# Editing a nanobody against a fungal ubiquitin-like domain

The starting design was a 114-residue nanobody modelled against a ubiquitin-like domain-containing protein from Agaricomycetes, possibly a single domain of that protein. All structures and binding changes were computed, not measured in the lab. Numbering is sequential along each chain and follows no antibody scheme.

Target: MSQEPEDVKPKININIQTDDGTKITVLVRRDTKFSKVFQAAEKNSGKSQARTFKFTYEGKRIQKEETPAEVDMEDGDTIDAHLGQVGGGHPW

Starting design: QVQLQESGGGLVQAGGSLRLSCAASGSSFSKAYEGWYRQAPGKQREFVAISPDEVIMYAGSVKGRFTISRDNAKNTVYLQMNSLEPEDTAVYYCNVDSKRRSYWGQGTQVTVSA

Structure prediction before any mutation:
């Protein structure tokens, strides 16, 4: 069995669909941590701040330390973003 | 201070292509959050594409038709727009976000005729 070189892995398209009907397509490597993806999605939405989302894939909560590869995501898969508590006590 | 200059807009028939450019002066793009937004008459400004290095995001309405890219040596970000439709008609704005400031270009008009 041959090993796949990690540094030549292509980016995949991941859809993020929010409760309000907004749809975003994200192009990312499968080894990129979800923290980067969530941060980018929340920052884009939060050009008007204070929006925090819960992110799920196939009904399961995604941890920010995981990667698309670790949850076995493929090109074209969809993450659901659910509006979380607005104005939470967390300062970041 | 960053100054942004958009170019490449114009009139194009449906199904056509345009390439927008946004040249920045005054600082490097390599540390900035860069993106494209658009605003059609009578509508609110909407997100089109954003390019942080590791993660590239597109609005669902432009998926597969628009591509954002950049040339760090030229401090320029691009938006390649293919398969244009009349609904893409809008003023397109370049945005560069530094740590504390958000910079916007003056906008470039894109008009897609049926």
């Amino acid at each position: 069995m041959s090993q796949e070189p990690e540094d030549v892995k292509p980016k995949i398209n991941i859809n993020i669909q929010t409760d309000d009907g907004t749809k975003i397509t994200v192009l990312v490597r499968r080894d990129t941590k979800f923290s980067k993806v969530f941060q980018a999605a929340e920052k884009n939405s939060g050009k008007s701040q204070a929006r925090t989302f819960k992110f799920t894939y196939e009904g399961k909560r995604i941890q920010k330390e995981e990667t698309p590869a670790e949850v076995d995501m493929e090109d074209g898969d969809t993450i659901d973003a659910h509006l979380g508590q607005v104005g939470g006590g967390h300062p970041w | 201070q960053v100054q942004l200059q958009e170019s490449g807009g114009g009139l194009v028939q449906a199904g056509g292509s345009l390439r927008l450019s946004c040249a920045a002066s005054g600082s490097s793009f390599s540390k900035a959050y860069e993106g494209w937004y658009r605003q059609a008459p009578g509508k609110q400004r909407e997100f089109v594409a954003i390019s942080p290095d590791e993660v590239i995001m597109y609005a669902g309405s432009v998926k597969g038709r628009f591509t954002i890219s950049r040339d760090n040596a030229k401090n320029t970000v691009y938006l390649q727009m293919n398969s244009l439709e009349p609904e893409d008609t809008a003023v397109y704005y370049c945005n560069v976000d530094s740590k504390r400031r958000s910079y916007w270009g003056q906008g470039t008009q894109v008009t897609v005729s049926a």

The binder's CDR2 and nearby framework lay along a target strand. Binder Ile56, Tyr58 and Gly60 formed backbone hydrogen bonds with target Leu27, Thr25 and Lys23, respectively, while binder Lys63 hydrogen-bonded to target Asn15 and rested on Thr25.

Binder Met57 reached between the strand's Ile24 and Val26 and a target helix carrying Ala40, Ala41 and Asn44. On that helix, binder Val55 touched Lys36, Val37 and Ala40, Glu54 formed a salt bridge with Lys36, and Phe47 and Ile50 met Asn44. Each trial was built on and compared with the best design up to that point, called the working design.

## Trial 1: Tyr33Glu + Ile56Leu

The Tyr33Glu + Ile56Leu form was predicted to grip the target about as tightly as the working design, and was not kept. In CDR1, Tyr33 had only grazed target Ala40 and Lys43, whereas the negatively charged Glu33 formed a salt bridge with Lys43. Leu56 preserved the backbone bond and packing with target Leu27. Binder Asp53 gained a salt bridge to target Lys36, but binder Val55 lost contact with Val37, possibly offsetting the new charge pairs.

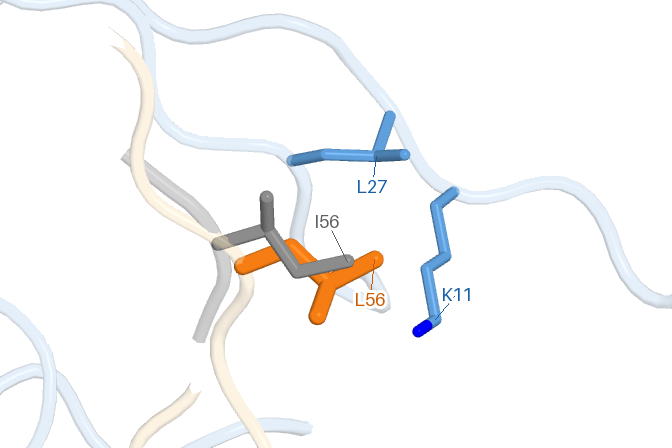
Ile56Leu near target Lys11 and Leu27, with the old side chain in gray, the new one in orange and target residues in blue. These views use one predicted model apiece and draw its polar contacts as dashes; the discussion ignores those that don't recur across predictions.

## Trial 2: Ile56Leu + Tyr58Leu

The Ile56Leu + Tyr58Leu variant was a weaker predicted binder and was dropped. Both CDR2 positions had paired with the target strand, at Leu27 and Thr25, but the variant could not be placed reliably. Since Leu56 had been tolerated in trial 1, losing the aromatic ring at 58 was the likelier cause.

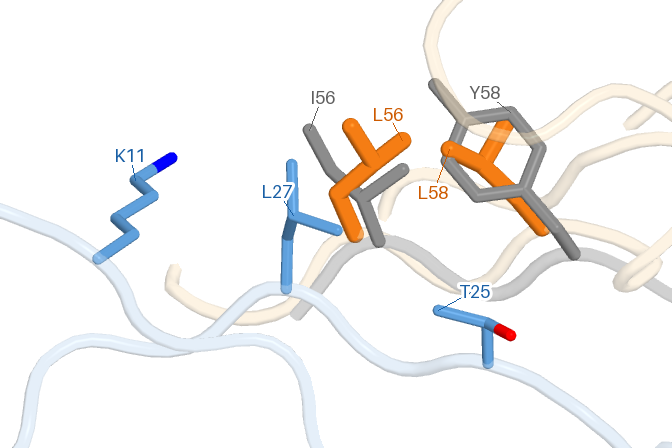
Ile56Leu + Tyr58Leu beside target Lys11, Thr25 and Leu27.

## Trial 3: Ser28Val + Tyr33Glu + Ile56Leu

Ser28Val + Tyr33Glu + Ile56Leu counted as neutral for predicted binding and was set aside. Binder position 28, in CDR1, made no lasting contact as serine or valine. The rest resembled trial 1: Glu33 and Asp53 paired with target Lys43 and Lys36, Leu56 held Leu27, and Val55 left Val37. The added valine appeared to contribute nothing.

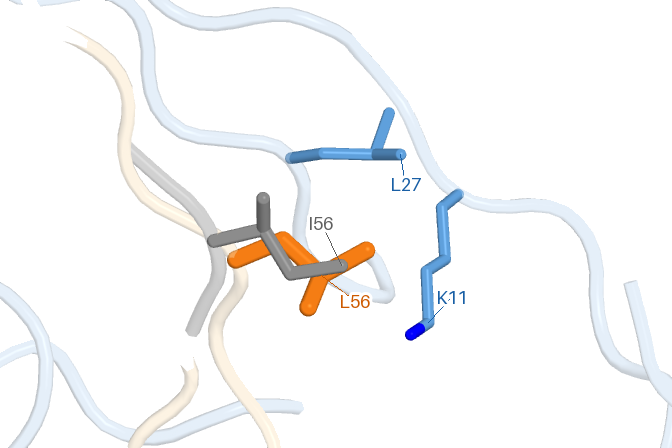
Ile56Leu with target Lys11 and Leu27.

## Trial 4: Asn95Tyr + Asp97Trp

Asn95Tyr + Asp97Trp was a large downgrade to predicted binding and was discarded. Neither CDR3 residue had touched the target consistently, so lost contacts did not explain why no dependable pose emerged. Two bulky rings may have disturbed the loop, or removing an acid near the target's lysines may have been costly.

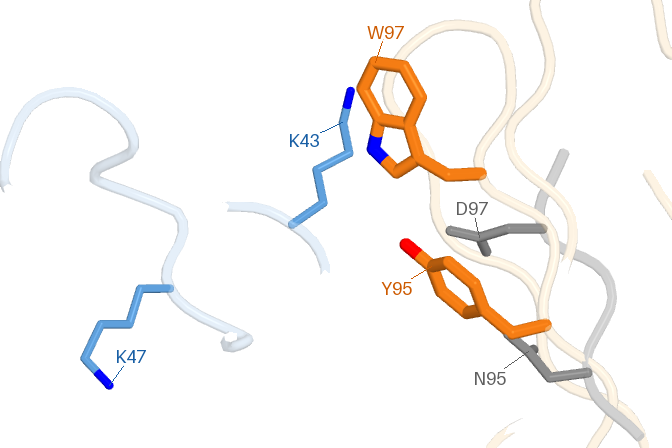
Asn95Tyr + Asp97Trp with target Lys43 and Lys47.

## Trial 5: Tyr33Glu + Glu54Asp + Val55Ile

With Tyr33Glu + Glu54Asp + Val55Ile, the binder ended up binding far better in the prediction, and this became the working design. Glu33 again paired with target Lys43. The shorter Asp54 exchanged the salt bridge with target Lys36 for one with Arg29, in a loop, and added a hydrogen bond involving the backbone with Lys11. Ile55, one carbon larger than valine, still packed against target Lys36 and Val37 and reached Thr32 in place of Ala40.

Tyr33Glu had brought no gain in earlier combinations, which pointed toward the CDR2 edits, although none of the three was isolated here.

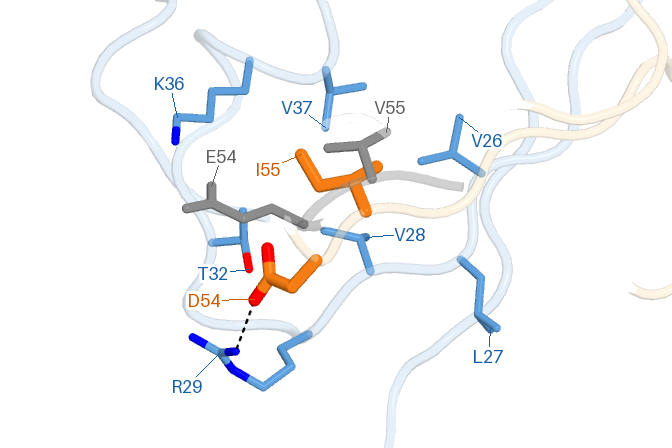
Glu54Asp + Val55Ile among target residues including Arg29, Thr32, Lys36 and Val37.

## Trial 6: Ile50Leu + Ile55Ser

There was reason to expect much weaker binding from Ile50Leu + Ile55Ser, which was not retained. The binder adopted a different pose, with CDR2 Leu50 against target Lys36 and Gln39, whereas Ile50 had met Asn44. Ser55 hydrogen-bonded to target Thr32 but lacked isoleucine's packing against Thr32, Lys36 and Val37. A small polar side chain probably filled this site poorly, though Leu50 may also have driven the shift.

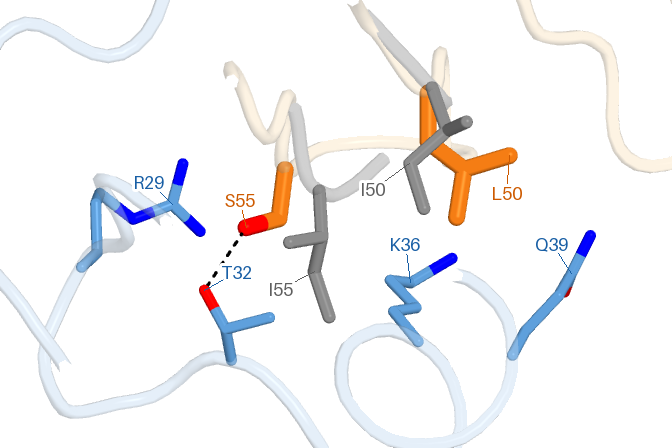
Ile50Leu + Ile55Ser near target Arg29, Thr32, Lys36 and Gln39, with the old binder laid onto the new pose.

## Trial 7: Glu33Ile

The Glu33Ile form was expected to hold the target about as tightly, so Glu33 stayed. Ile33 gave up the salt bridge with target Lys43 and found no stable contact. Neighbouring binder Glu34 paired with Lys43 instead, which plausibly compensated.

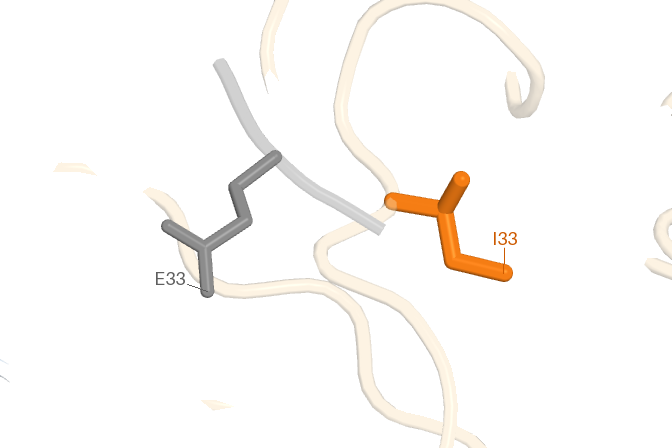
Glu33Ile with the old binder laid onto the new pose and no target residue close enough to be drawn.

## Trial 8: Lys31Asp + Ile56Leu

The Lys31Asp + Ile56Leu variant was a stronger predicted binder and became the working design. CDR1 position 31 had no persistent contact before or after, and Leu56 engaged target Leu27 as isoleucine had. Binder Ile55 gained packing with target Val28 but lost Lys36, binder Met57 reached Val37, and Glu33 lost its salt bridge with Lys43.

Replacing a positive charge with a negative one may have suited this lysine-rich target face at a distance, and the hydrophobic packing may have improved. Neither edit was tested alone.

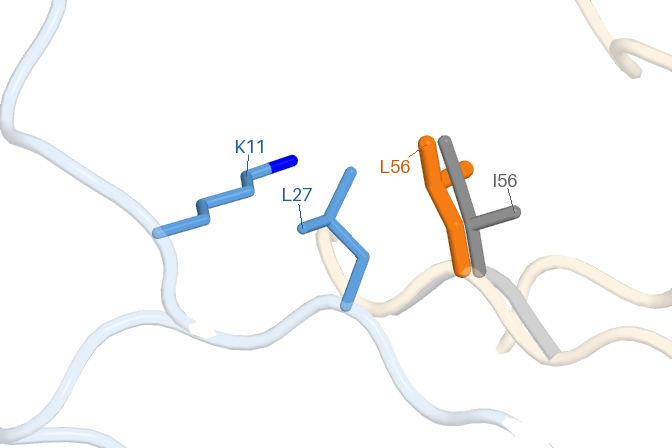
Ile56Leu next to target Lys11 and Leu27.

## Trial 9: Asn95Ser

Asn95Ser rated as neutral for computed binding and was not adopted. CDR3 Asn95 had merely brushed target Lys43, and the smaller serine made no regular contact, so there was apparently little to lose.

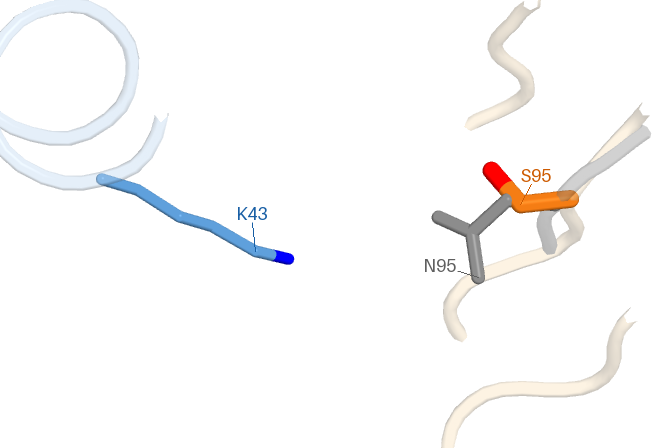
Asn95Ser with target Lys43.

## Trial 10: Asp54Glu + Leu56Ser

Asp54Glu + Leu56Ser amounted to a major downgrade in modelled binding and was dropped. Glu54 retained aspartate's bonds with target Lys11 and Arg29. Ser56 kept the backbone bond to target Leu27 but no longer packed against it. Binder Met57 also lost target Val37, while Ile55 regained Lys36. The missing hydrophobic cover on Leu27 was the most plausible cause, suggesting that backbone pairing alone was insufficient there.

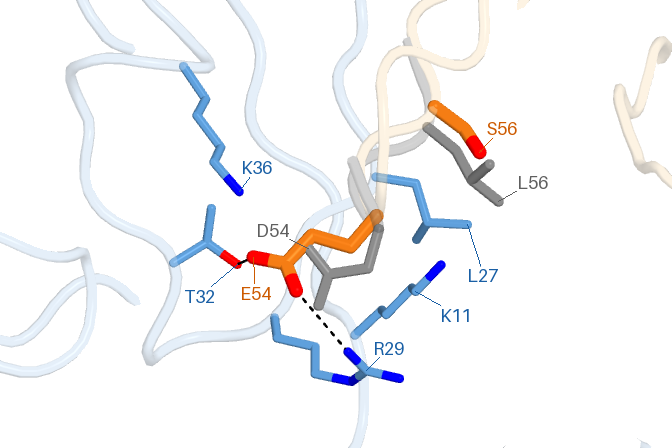
Asp54Glu + Leu56Ser with target Lys11, Leu27, Arg29, Thr32 and Lys36.

## Trial 11: Asp53Glu + Ile55Pro + Asp97Lys

As for Asp53Glu + Ile55Pro + Asp97Lys, predicted binding was far worse, and the edits were discarded. Binder Asp53 had rested on target Lys36, Ile55 on Val28, Thr32 and Val37, and Asp97 had by now formed a salt bridge with Lys43. The variant had no trustworthy pose. Proline could have distorted CDR2 beside the paired strand, and Lys97 could have repelled Lys43, but the effects were not separable.

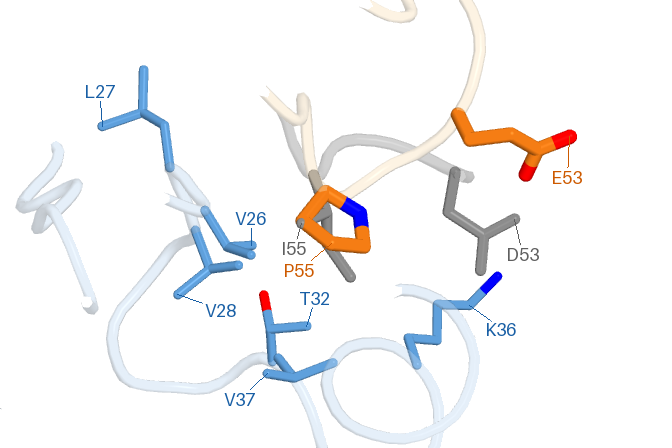
Asp53Glu + Ile55Pro near target residues including Val28, Thr32, Lys36 and Val37.

## Trial 12: Pro52Leu + Ile55Leu

Pro52Leu + Ile55Leu was expected to make binding neither stronger nor weaker, and was not kept. In CDR2, Pro52 had skimmed target Lys36 and Ala40, and Leu52 only skimmed Lys36. Leu55 kept target Val28 and Val37, lost Thr32, and added Val26 and Lys36. Binder Glu33 recovered its salt bridge with Lys43, while Met57 lost Val37. Position 55 thus seemed to accept another hydrophobic side chain of the same size.

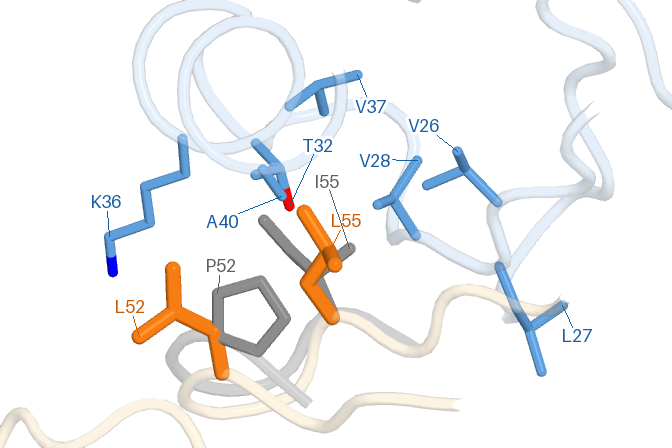
Pro52Leu + Ile55Leu among target residues including Val26, Val28, Lys36, Val37 and Ala40.

## Trial 13: Asp54Pro

The Asp54Pro form was predicted to grip the target less tightly, so Asp54 remained. Proline packed against target Lys36 but lost both the Arg29 salt bridge and the Lys11 hydrogen bond. Binder Ile55 moved from target Thr32 to Val26, Ile50 gained Asn44, and Met57 lost Val37. This single edit supported a role for the acid at 54, although proline's rigid backbone may also have mattered.

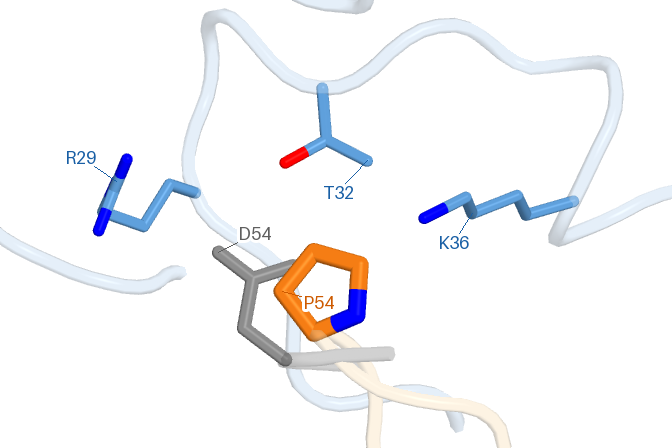
Asp54Pro near target Arg29, Thr32 and Lys36.

## Trial 14: Asp54Thr + Tyr58Ile

The Asp54Thr + Tyr58Ile variant was a much weaker binder by prediction and was set aside. No credible placement was found. Threonine lacked the charge that had paired with target Arg29, and isoleucine replaced the tyrosine whose backbone had bonded to target Thr25. Either edit could have contributed, since trials 2 and 13 had also suffered after changes at one of these positions.

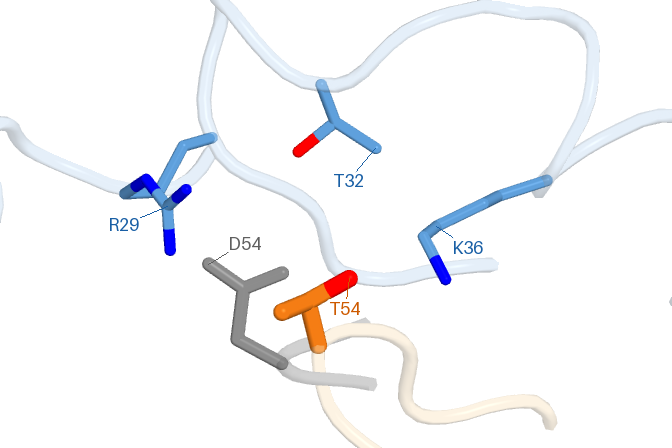
Asp54Thr with target Arg29, Thr32 and Lys36.

## Trial 15: Pro52Ile

Pro52Ile proved a winner for predicted binding and entered the working design. Where proline had hardly reached target Lys36 and Ala40, isoleucine packed against Lys36, whose long side chain offers a hydrocarbon surface. Binder Glu33 regained its salt bridge with target Lys43, although Ile55 lost Val28 and Met57 lost Val37.

Leu52 had restored the same salt bridge alongside Leu55 in trial 12, without firm Lys36 packing of its own or any gain. Isoleucine's branching near the backbone may therefore have fitted better.

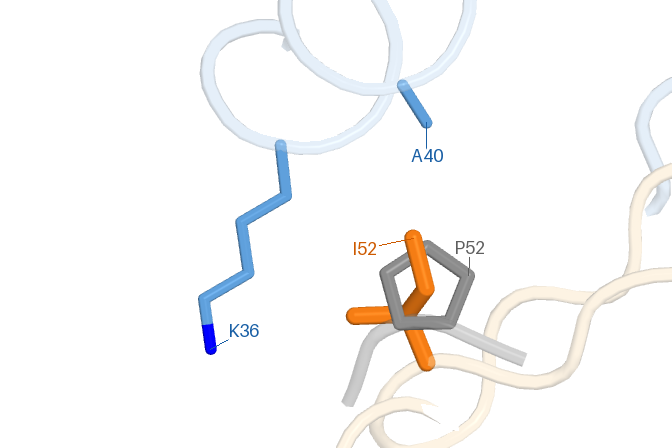
Pro52Ile beside target Lys36 and Ala40.

## Trial 16: Glu33Met

Glu33Met was a downgrade to computed binding and was not retained. Methionine traded the salt bridge with target Lys43 for packing against Gln39 and Ala40, and binder Asn95 gained a hydrogen bond to Lys43. Unlike in trial 7, no new salt bridge replaced the lost one, which may explain why methionine was costly when isoleucine was not.

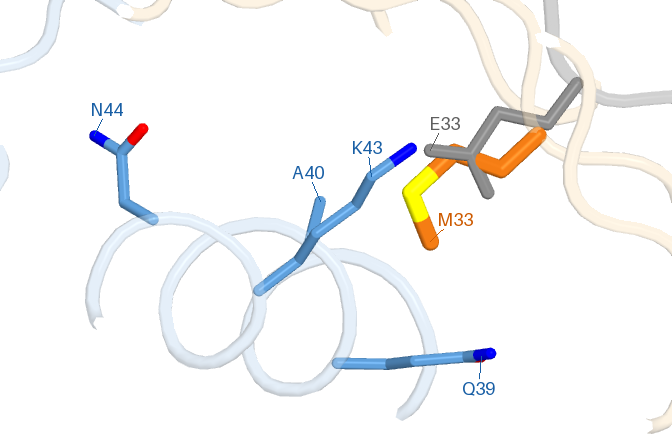
Glu33Met with target Gln39, Ala40, Lys43 and Asn44.

## Trial 17: Asp97Glu

With Asp97Glu, the binder was modelled to bind about as well as before, and Asp97 stayed. The longer glutamate made only glancing contact with target Lys43, where aspartate had formed a salt bridge. Keeping a negative charge nearby may have been enough.

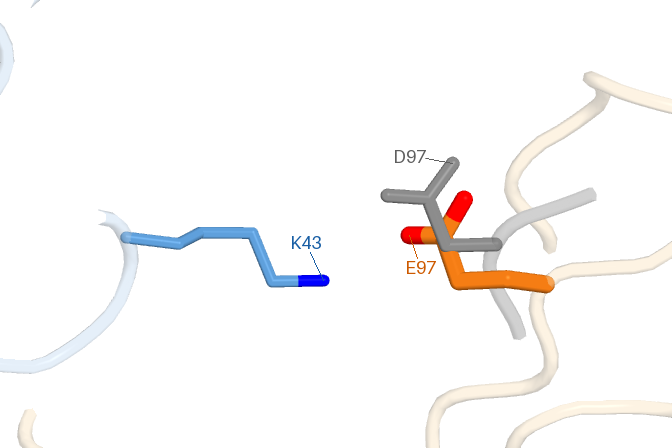
Asp97Glu near target Lys43.

## The final design

The best design came from trial 15 and carried Lys31Asp + Tyr33Glu + Pro52Ile + Glu54Asp + Val55Ile + Ile56Leu. It was predicted to bind far better than the starting design, with a confidently modelled interface.

Final design: QVQLQESGGGLVQAGGSLRLSCAASGSSFSDAEEGWYRQAPGKQREFVAISIDDILMYAGSVKGRFTISRDNAKNTVYLQMNSLEPEDTAVYYCNVDSKRRSYWGQGTQVTVSA

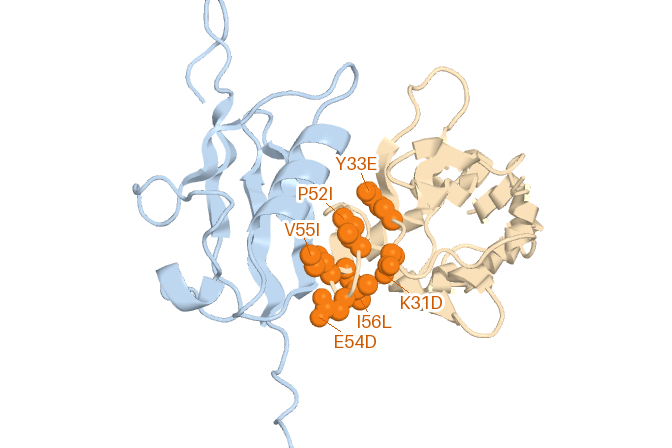
The whole final complex, with the target in pale blue, the binder in pale orange and side chains that differ from the start as orange spheres.

## What this target wants from a binder

The predictions favored backbone pairing of binder positions 56, 58 and 60 with the target strand, supported by hydrophobic side chains: isoleucine at 52 against Lys36, isoleucine or leucine at 55 against Val37, and leucine or isoleucine at 56 against Leu27. Binder Met57, between strand and helix, and Tyr37 and Phe47, against target Asn44, also carried the final interface but were never varied.

Around this core, the predictions favored acids facing the target's positive charges: Asp54 toward Arg29, Asp53 toward Lys36, and Glu33 and Asp97 toward Lys43, where the exact partner seemed flexible. They disfavored proline at 54 and methionine at 33. Combined edits also argued, less conclusively, against serine at 55 or 56, proline at 55, replacing Tyr58 with an aliphatic residue, bulky rings at 95 and 97, and a positive charge at 97.